The starting design is a 64-residue minibinder whose three helices and connecting loops rest against a BPTI/Kunitz inhibitor domain-containing protein from Amblyomma maculatum.

Starting binder: MSEEEFEKLLIEVAKELVKILKEMGIYLEPEQLKKLIKMFRKNPSALYEQYKQIKKYKRKRRRR

Target: MKFLSAVLLWCLNGIAHRGGDQFVNAEPPKSKLSGLAENVCEMEKNLNGIHCGRPFFERRAYYDKTNNTCVLFVPLRCGDTKGNNFASRQDCFKTCIPNSPCLKERPGIKNGTKGYTYAPKFGVCASVYYGEKAKYWPLYNRFRTEKECRQKCAPEVPLQ

The two are predicted to dock like this:
Amino acid sequence: MKFLSAVLLWCLNGIAHRGGDQFVNAEPPKSKLSGLAENVCEMEKNLNGIHCGRPFFERRAYYDKTNNTCVLFVPLRCGDTKGNNFASRQDCFKTCIPNSPCLKERPGIKNGTKGYTYAPKFGVCASVYYGEKAKYWPLYNRFRTEKECRQKCAPEVPLQ
Amino acid sequence: MSEEEFEKLLIEVAKELVKILKEMGIYLEPEQLKKLIKMFRKNPSALYEQYKQIKKYKRKRRRR
């Protein structure tokens, strides 16, 4: 699983455009190959927002390496949002923890034992009934308590 | 934004969220809904984000 995004070459080439190989007819921009050495997921959190005016409704996320999760916050200042700063919790998971079980909610059954799942499209933890053979966190987006669901998939900075 | 406008939005979001999640087999318990509403009152940006996600979801589902 090494390097190089050969996927663009394969699928999109109105045939194999290039030896190294993007789908366009002209030579590709090289930015993809230069490797972005910056790993935003290891940087200190950036708590800036885009909007400087008040009042404004804006929420962003940062990756919390200690707890391996994405934390939602309300920016208190505006500025550069580069680095460890994401437009949504889902973007943060996809970038920093793309294999997180939080990215896929787990529907349940009509009868069973009460549990919880995180619904990534809506950013909420909600109850679901699961059968006795259901598998739980850390392999699956299923939790025995709402608190654990929020701690693992939906943490947020308290409002000031 | 006026307090009246915020309350109307909060009610709309809460009702739609319960409905959409139920269609997915996911249920908001009354206690969870109360906590969510308290959170929206303390964090209006969360309410606005939720509203946008609901509209996006409904727009996508309108086509069949």

The binder's first loop pairs backbone to backbone with a target strand at S127. Its first and third helices surround target F122, while its second loop and the start of helix 3 meet target F57 and R59. All structures and effects described here are computed, and none has been measured.

What does K42Q do in helix 2, where the binder's lysine only grazes target L159? The mutation is predicted to be neutral, so the starting design remains the incumbent. Glutamine makes the same glancing contact, suggesting that the charge matters little.

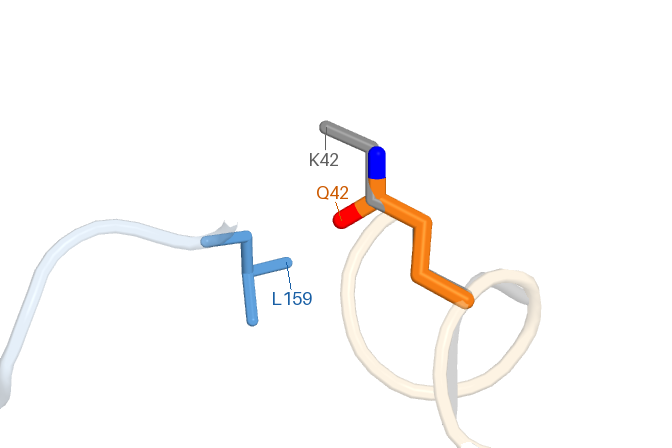
K42Q beside target L159, with the old binder laid onto the new pose, the old side chain gray, the new one orange and the target blue. Throughout, dashed lines are the polar contacts of just the one model drawn; only those that persist from model to model count as bonds in the text.

Binder Q32, in the same helix, lies against target E146, so how does Q32A fare? It ranks far worse and is dropped. No reliable binding pose emerges, perhaps because alanine lacks glutamine's reach and polar amide.

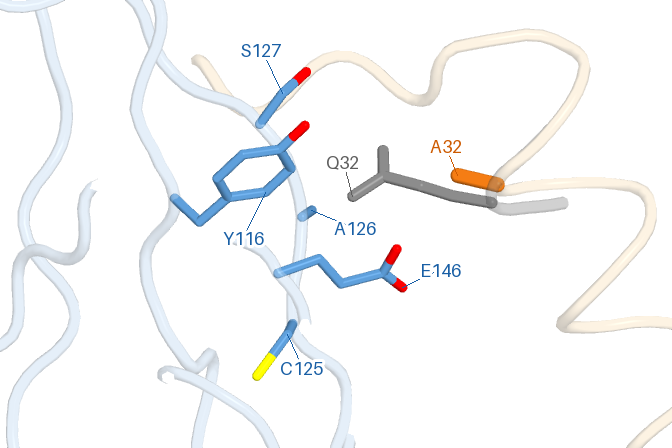
Q32A overlaid on the earlier pose, near target C125, S127 and E146.

What follows from N43M, at a binder loop position touching target R59? This is predicted to boost binding, and the design becomes the incumbent. Methionine keeps R59 and adds target V74 and L159. The wider nonpolar contact probably outweighs a hydrogen bond lost between binder Y27 and target S127.

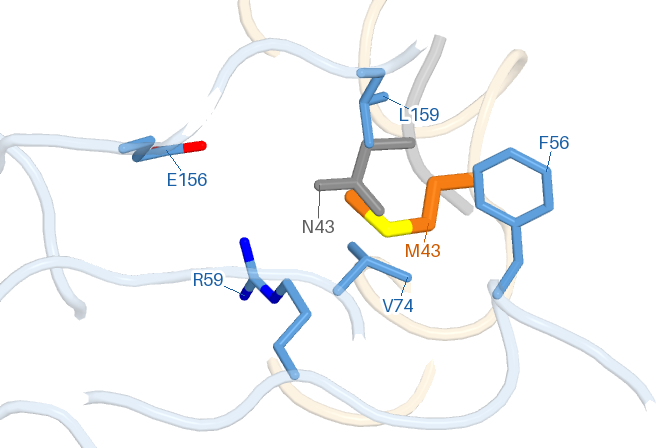
N43M among target R59, V74 and L159.

Binder E29, in the first loop, forms a salt bridge with target K114 and a hydrogen bond with target S127. How does E29D compare? It is predicted to diminish binding sharply and is not kept. The complex cannot be modelled with confidence; in this sequence, the shorter acid may reach its partners less easily.

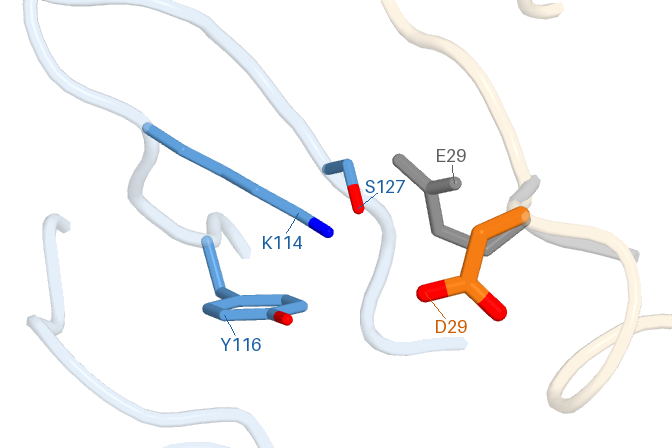
E29D overlaid on the earlier pose, near target K114, Y116 and S127.

What happens with one mutation in each helix: L21W, M39N and Q50E? Binder L21 brushes target A119, F122 and V124, binder M39 brushes target R59, and binder Q50 hydrogen-bonds to the backbone of target F122. The design ranks far below the incumbent and has no dependable pose. Tryptophan's bulk or the new charge could be responsible, but the effects cannot be separated.

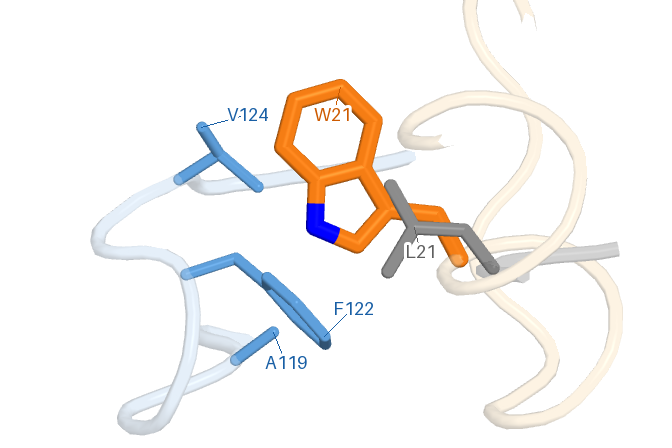
L21W overlaid on the earlier pose, near target A119, F122 and V124.

And M24A, M39Y and E49Q, again one per helix? Binder M24 lightly touches target E105, P107 and F122, while target R59 is grazed by binder M39 and salt-bridged by binder E49. The set is predicted to be strongly deleterious and is discarded. The binder's placement becomes uncertain, with the missing salt bridge only one possible cause.

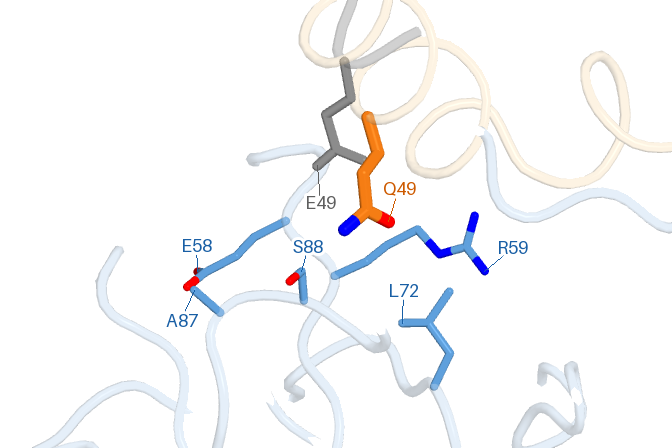
E49Q with target E58, R59 and L72.

What does Q50I do alone, replacing the helix 3 amide that bonds to the backbone of target F122? It ranks far worse, leaving the incumbent in place. No convincing pose is found, plausibly because isoleucine's side chain cannot form a hydrogen bond.

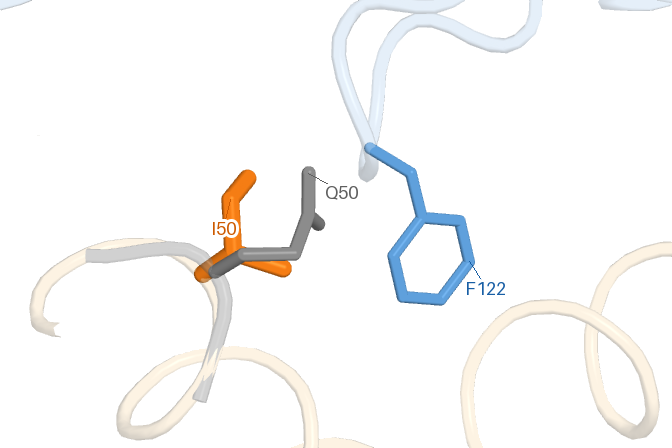
Q50I overlaid on the earlier pose, beside target F122.

How about Q50Y, which offers that same backbone a hydroxyl? This too is predicted to diminish binding greatly and is set aside. The pose is again unresolved, suggesting that the site needs glutamine's particular shape as well as a hydrogen bond donor.

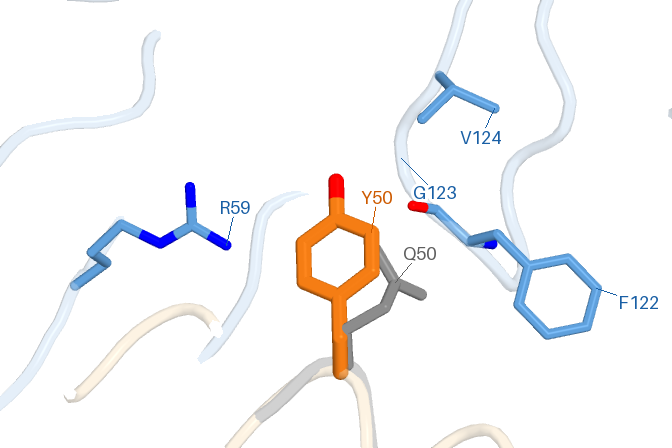
Q50Y overlaid on the earlier pose, near target F122, G123 and V124.

Binder Y27, in the first loop, rests on target S127 and pairs with its backbone. What comes of Y27F? A large boost to binding is predicted, making this design the incumbent. Phenylalanine preserves the pairing and also lies against target V128 and Y129. Without the hydroxyl, the ring seems to settle more fully along the strand.

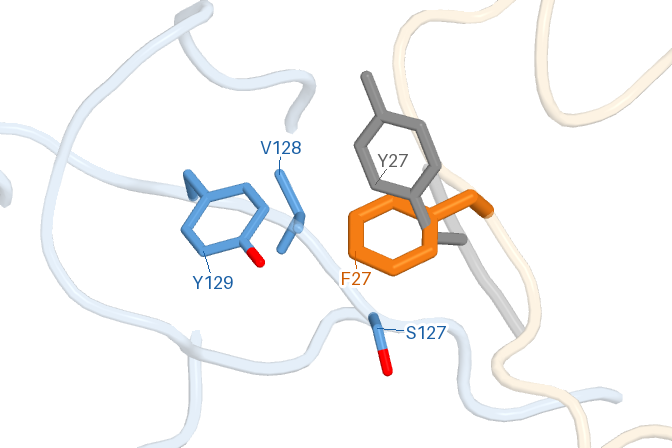
Y27F beside target S127, V128 and Y129.

With that ring covering target S127, V128 and Y129, what is the effect of F27I? The design ranks far worse, so phenylalanine stays. Isoleucine merely skims S127, and the backbone pairing disappears. Elsewhere, binder Q32 loses a hydrogen bond to target E146, although binder K35 gains a salt bridge there. A branched aliphatic group is apparently a poor substitute for a flat ring.

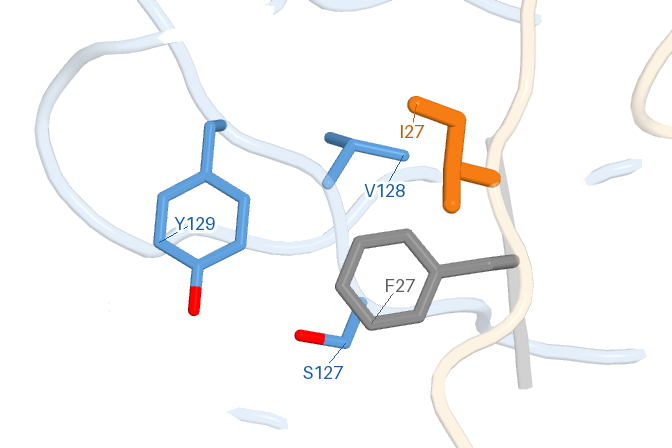
F27I beside target S127, V128 and Y129.

In the incumbent, binder K42 sits against target L159, so what does K42F bring? It is predicted to be deleterious and is left behind. The ring also contacts L159, but binder Q32 loses its hydrogen bond to the backbone of target C125, so the cost may be indirect.

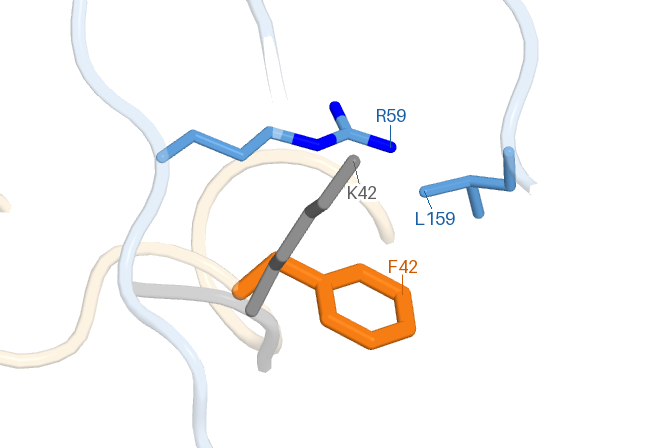
K42F near target R59 and L159, with the old binder laid onto the new pose.

How do E29D, A46M and Q53N fare together? Binder E29 touches target S127 and salt-bridges target K114; in helix 3, A46 grazes target R59 and Q53 leans on target F122. The combination is predicted to be beneficial, and all three mutations enter the incumbent. D29 keeps the salt bridge and hydrogen-bonds to S127, M46 presses against R59, and N53 stays on F122. Binder S45 loses a hydrogen bond to target F57, and binder I54 leaves F122. No single mutation can take the credit, and the earlier result for E29D suggests that its effect depends on the surrounding sequence.

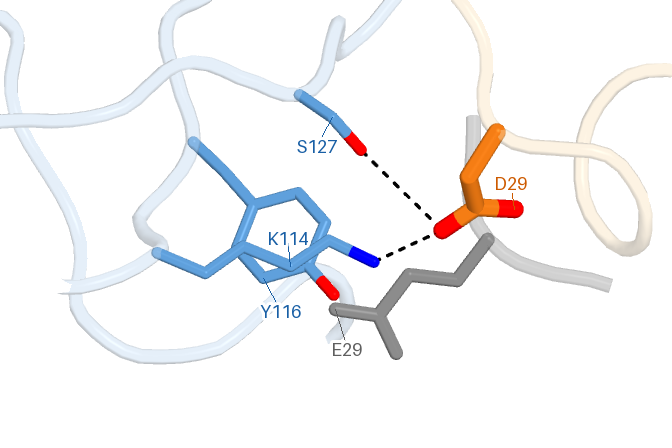
E29D with target K114, Y116 and S127.

Binder S45 meets target F57 near the start of helix 3. Where does S45D rank? About level with the incumbent, which is retained. Aspartate touches F57 as serine does, and its charge appears to add little.

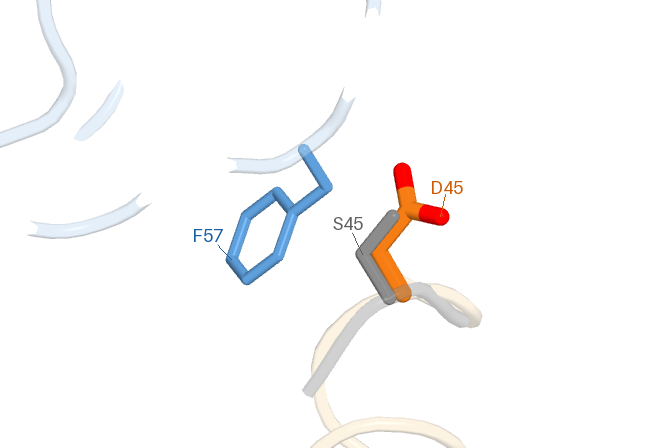
S45D beside target F57.

What results from I20V, G25A and M46A? Binder I20 in helix 1 contacts target F122, the loop's G25 shares a backbone hydrogen bond with target G108, and binder M46 contacts target R59. Binding is predicted to diminish steeply, and none is carried forward. No trustworthy pose remains. Two smaller side chains may weaken packing, or alanine may strain a turn suited to glycine.

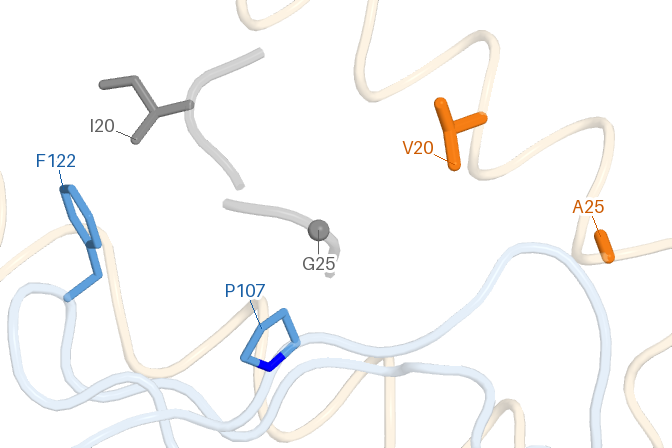
G25A and I20V overlaid on the earlier pose, near target P107 and F122.

What if F27Y now returns the hydroxyl to the ring lying along target S127, V128 and Y129? The design ranks worse, and F27 is kept. Tyrosine holds the backbone pairing and gains a hydrogen bond to Y129, but gives up V128. That nonpolar contact seems to be worth more than the added bond.

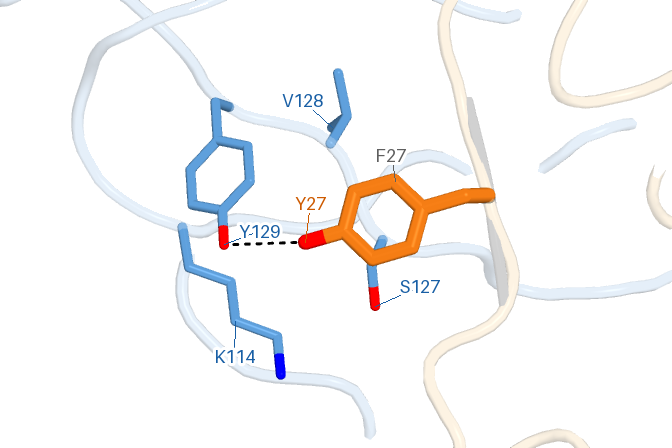
F27Y with target S127, V128 and Y129.

Binder Q32 now hydrogen-bonds to the target's S127, E146 and C125 backbone. What does Q32Y do? It is predicted to be highly deleterious and is rejected. The binder shifts, leaving tyrosine just brushing target V124, while binder F27 loses target V128 and binder D29 loses its bond to S127. As with alanine, the likely problem is removal of an amide that anchors helix 2.

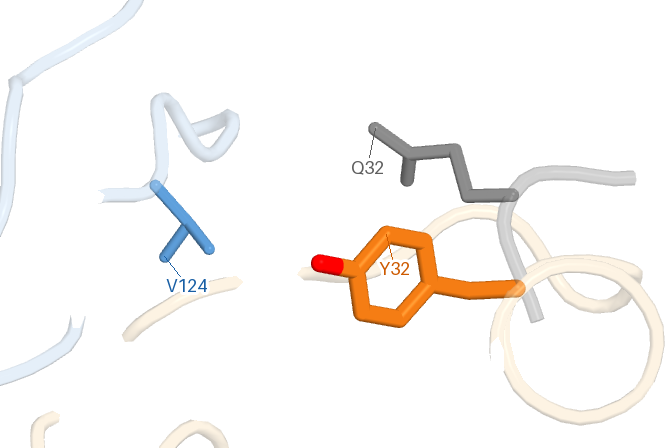
Q32Y near target V124, with the old binder laid onto the new pose.

The best design overall carries Y27F, E29D, N43M, A46M and Q53N. It ranks far better than the start, and its interface is predicted with confidence.

Final binder: MSEEEFEKLLIEVAKELVKILKEMGIFLDPEQLKKLIKMFRKMPSMLYEQYKNIKKYKRKRRRR

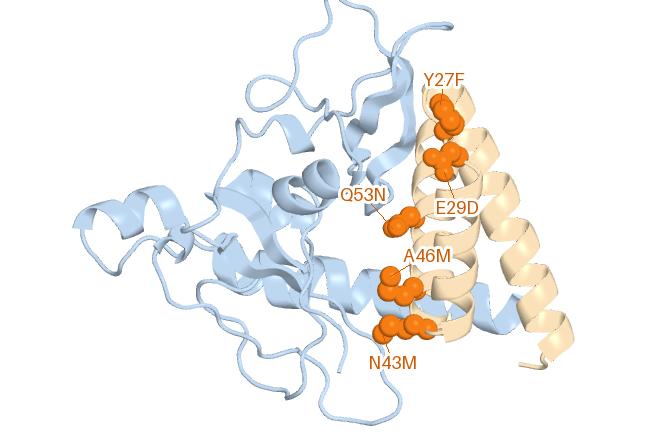
The whole final complex, with the target pale blue, the binder pale orange and side chains that differ from the start as orange spheres.

Against this target, the predictions favor a binder loop paired with the strand at target S127, with phenylalanine at position 27 covering target V128 and Y129. They favor glutamine at binder position 32, bonding to target C125, S127 and E146, and at position 50, bonding to the backbone of target F122. Methionine suits binder position 43, where it ends up against target F57 and L159. An acid at position 29 pairs with target K114, though aspartate is supported only alongside binder F27, M46 and N53.

Binder positions 42 and 45 tolerate glutamine and aspartate, respectively, without gain. The predictions argue against replacing Q32 or Q50, against isoleucine or tyrosine at 27, and against phenylalanine at 42. More tentatively, since these were changed only in groups, they favor preserving binder I20 and M24 around target F122, binder G25 beside target G108, and binder E49 opposite target R59.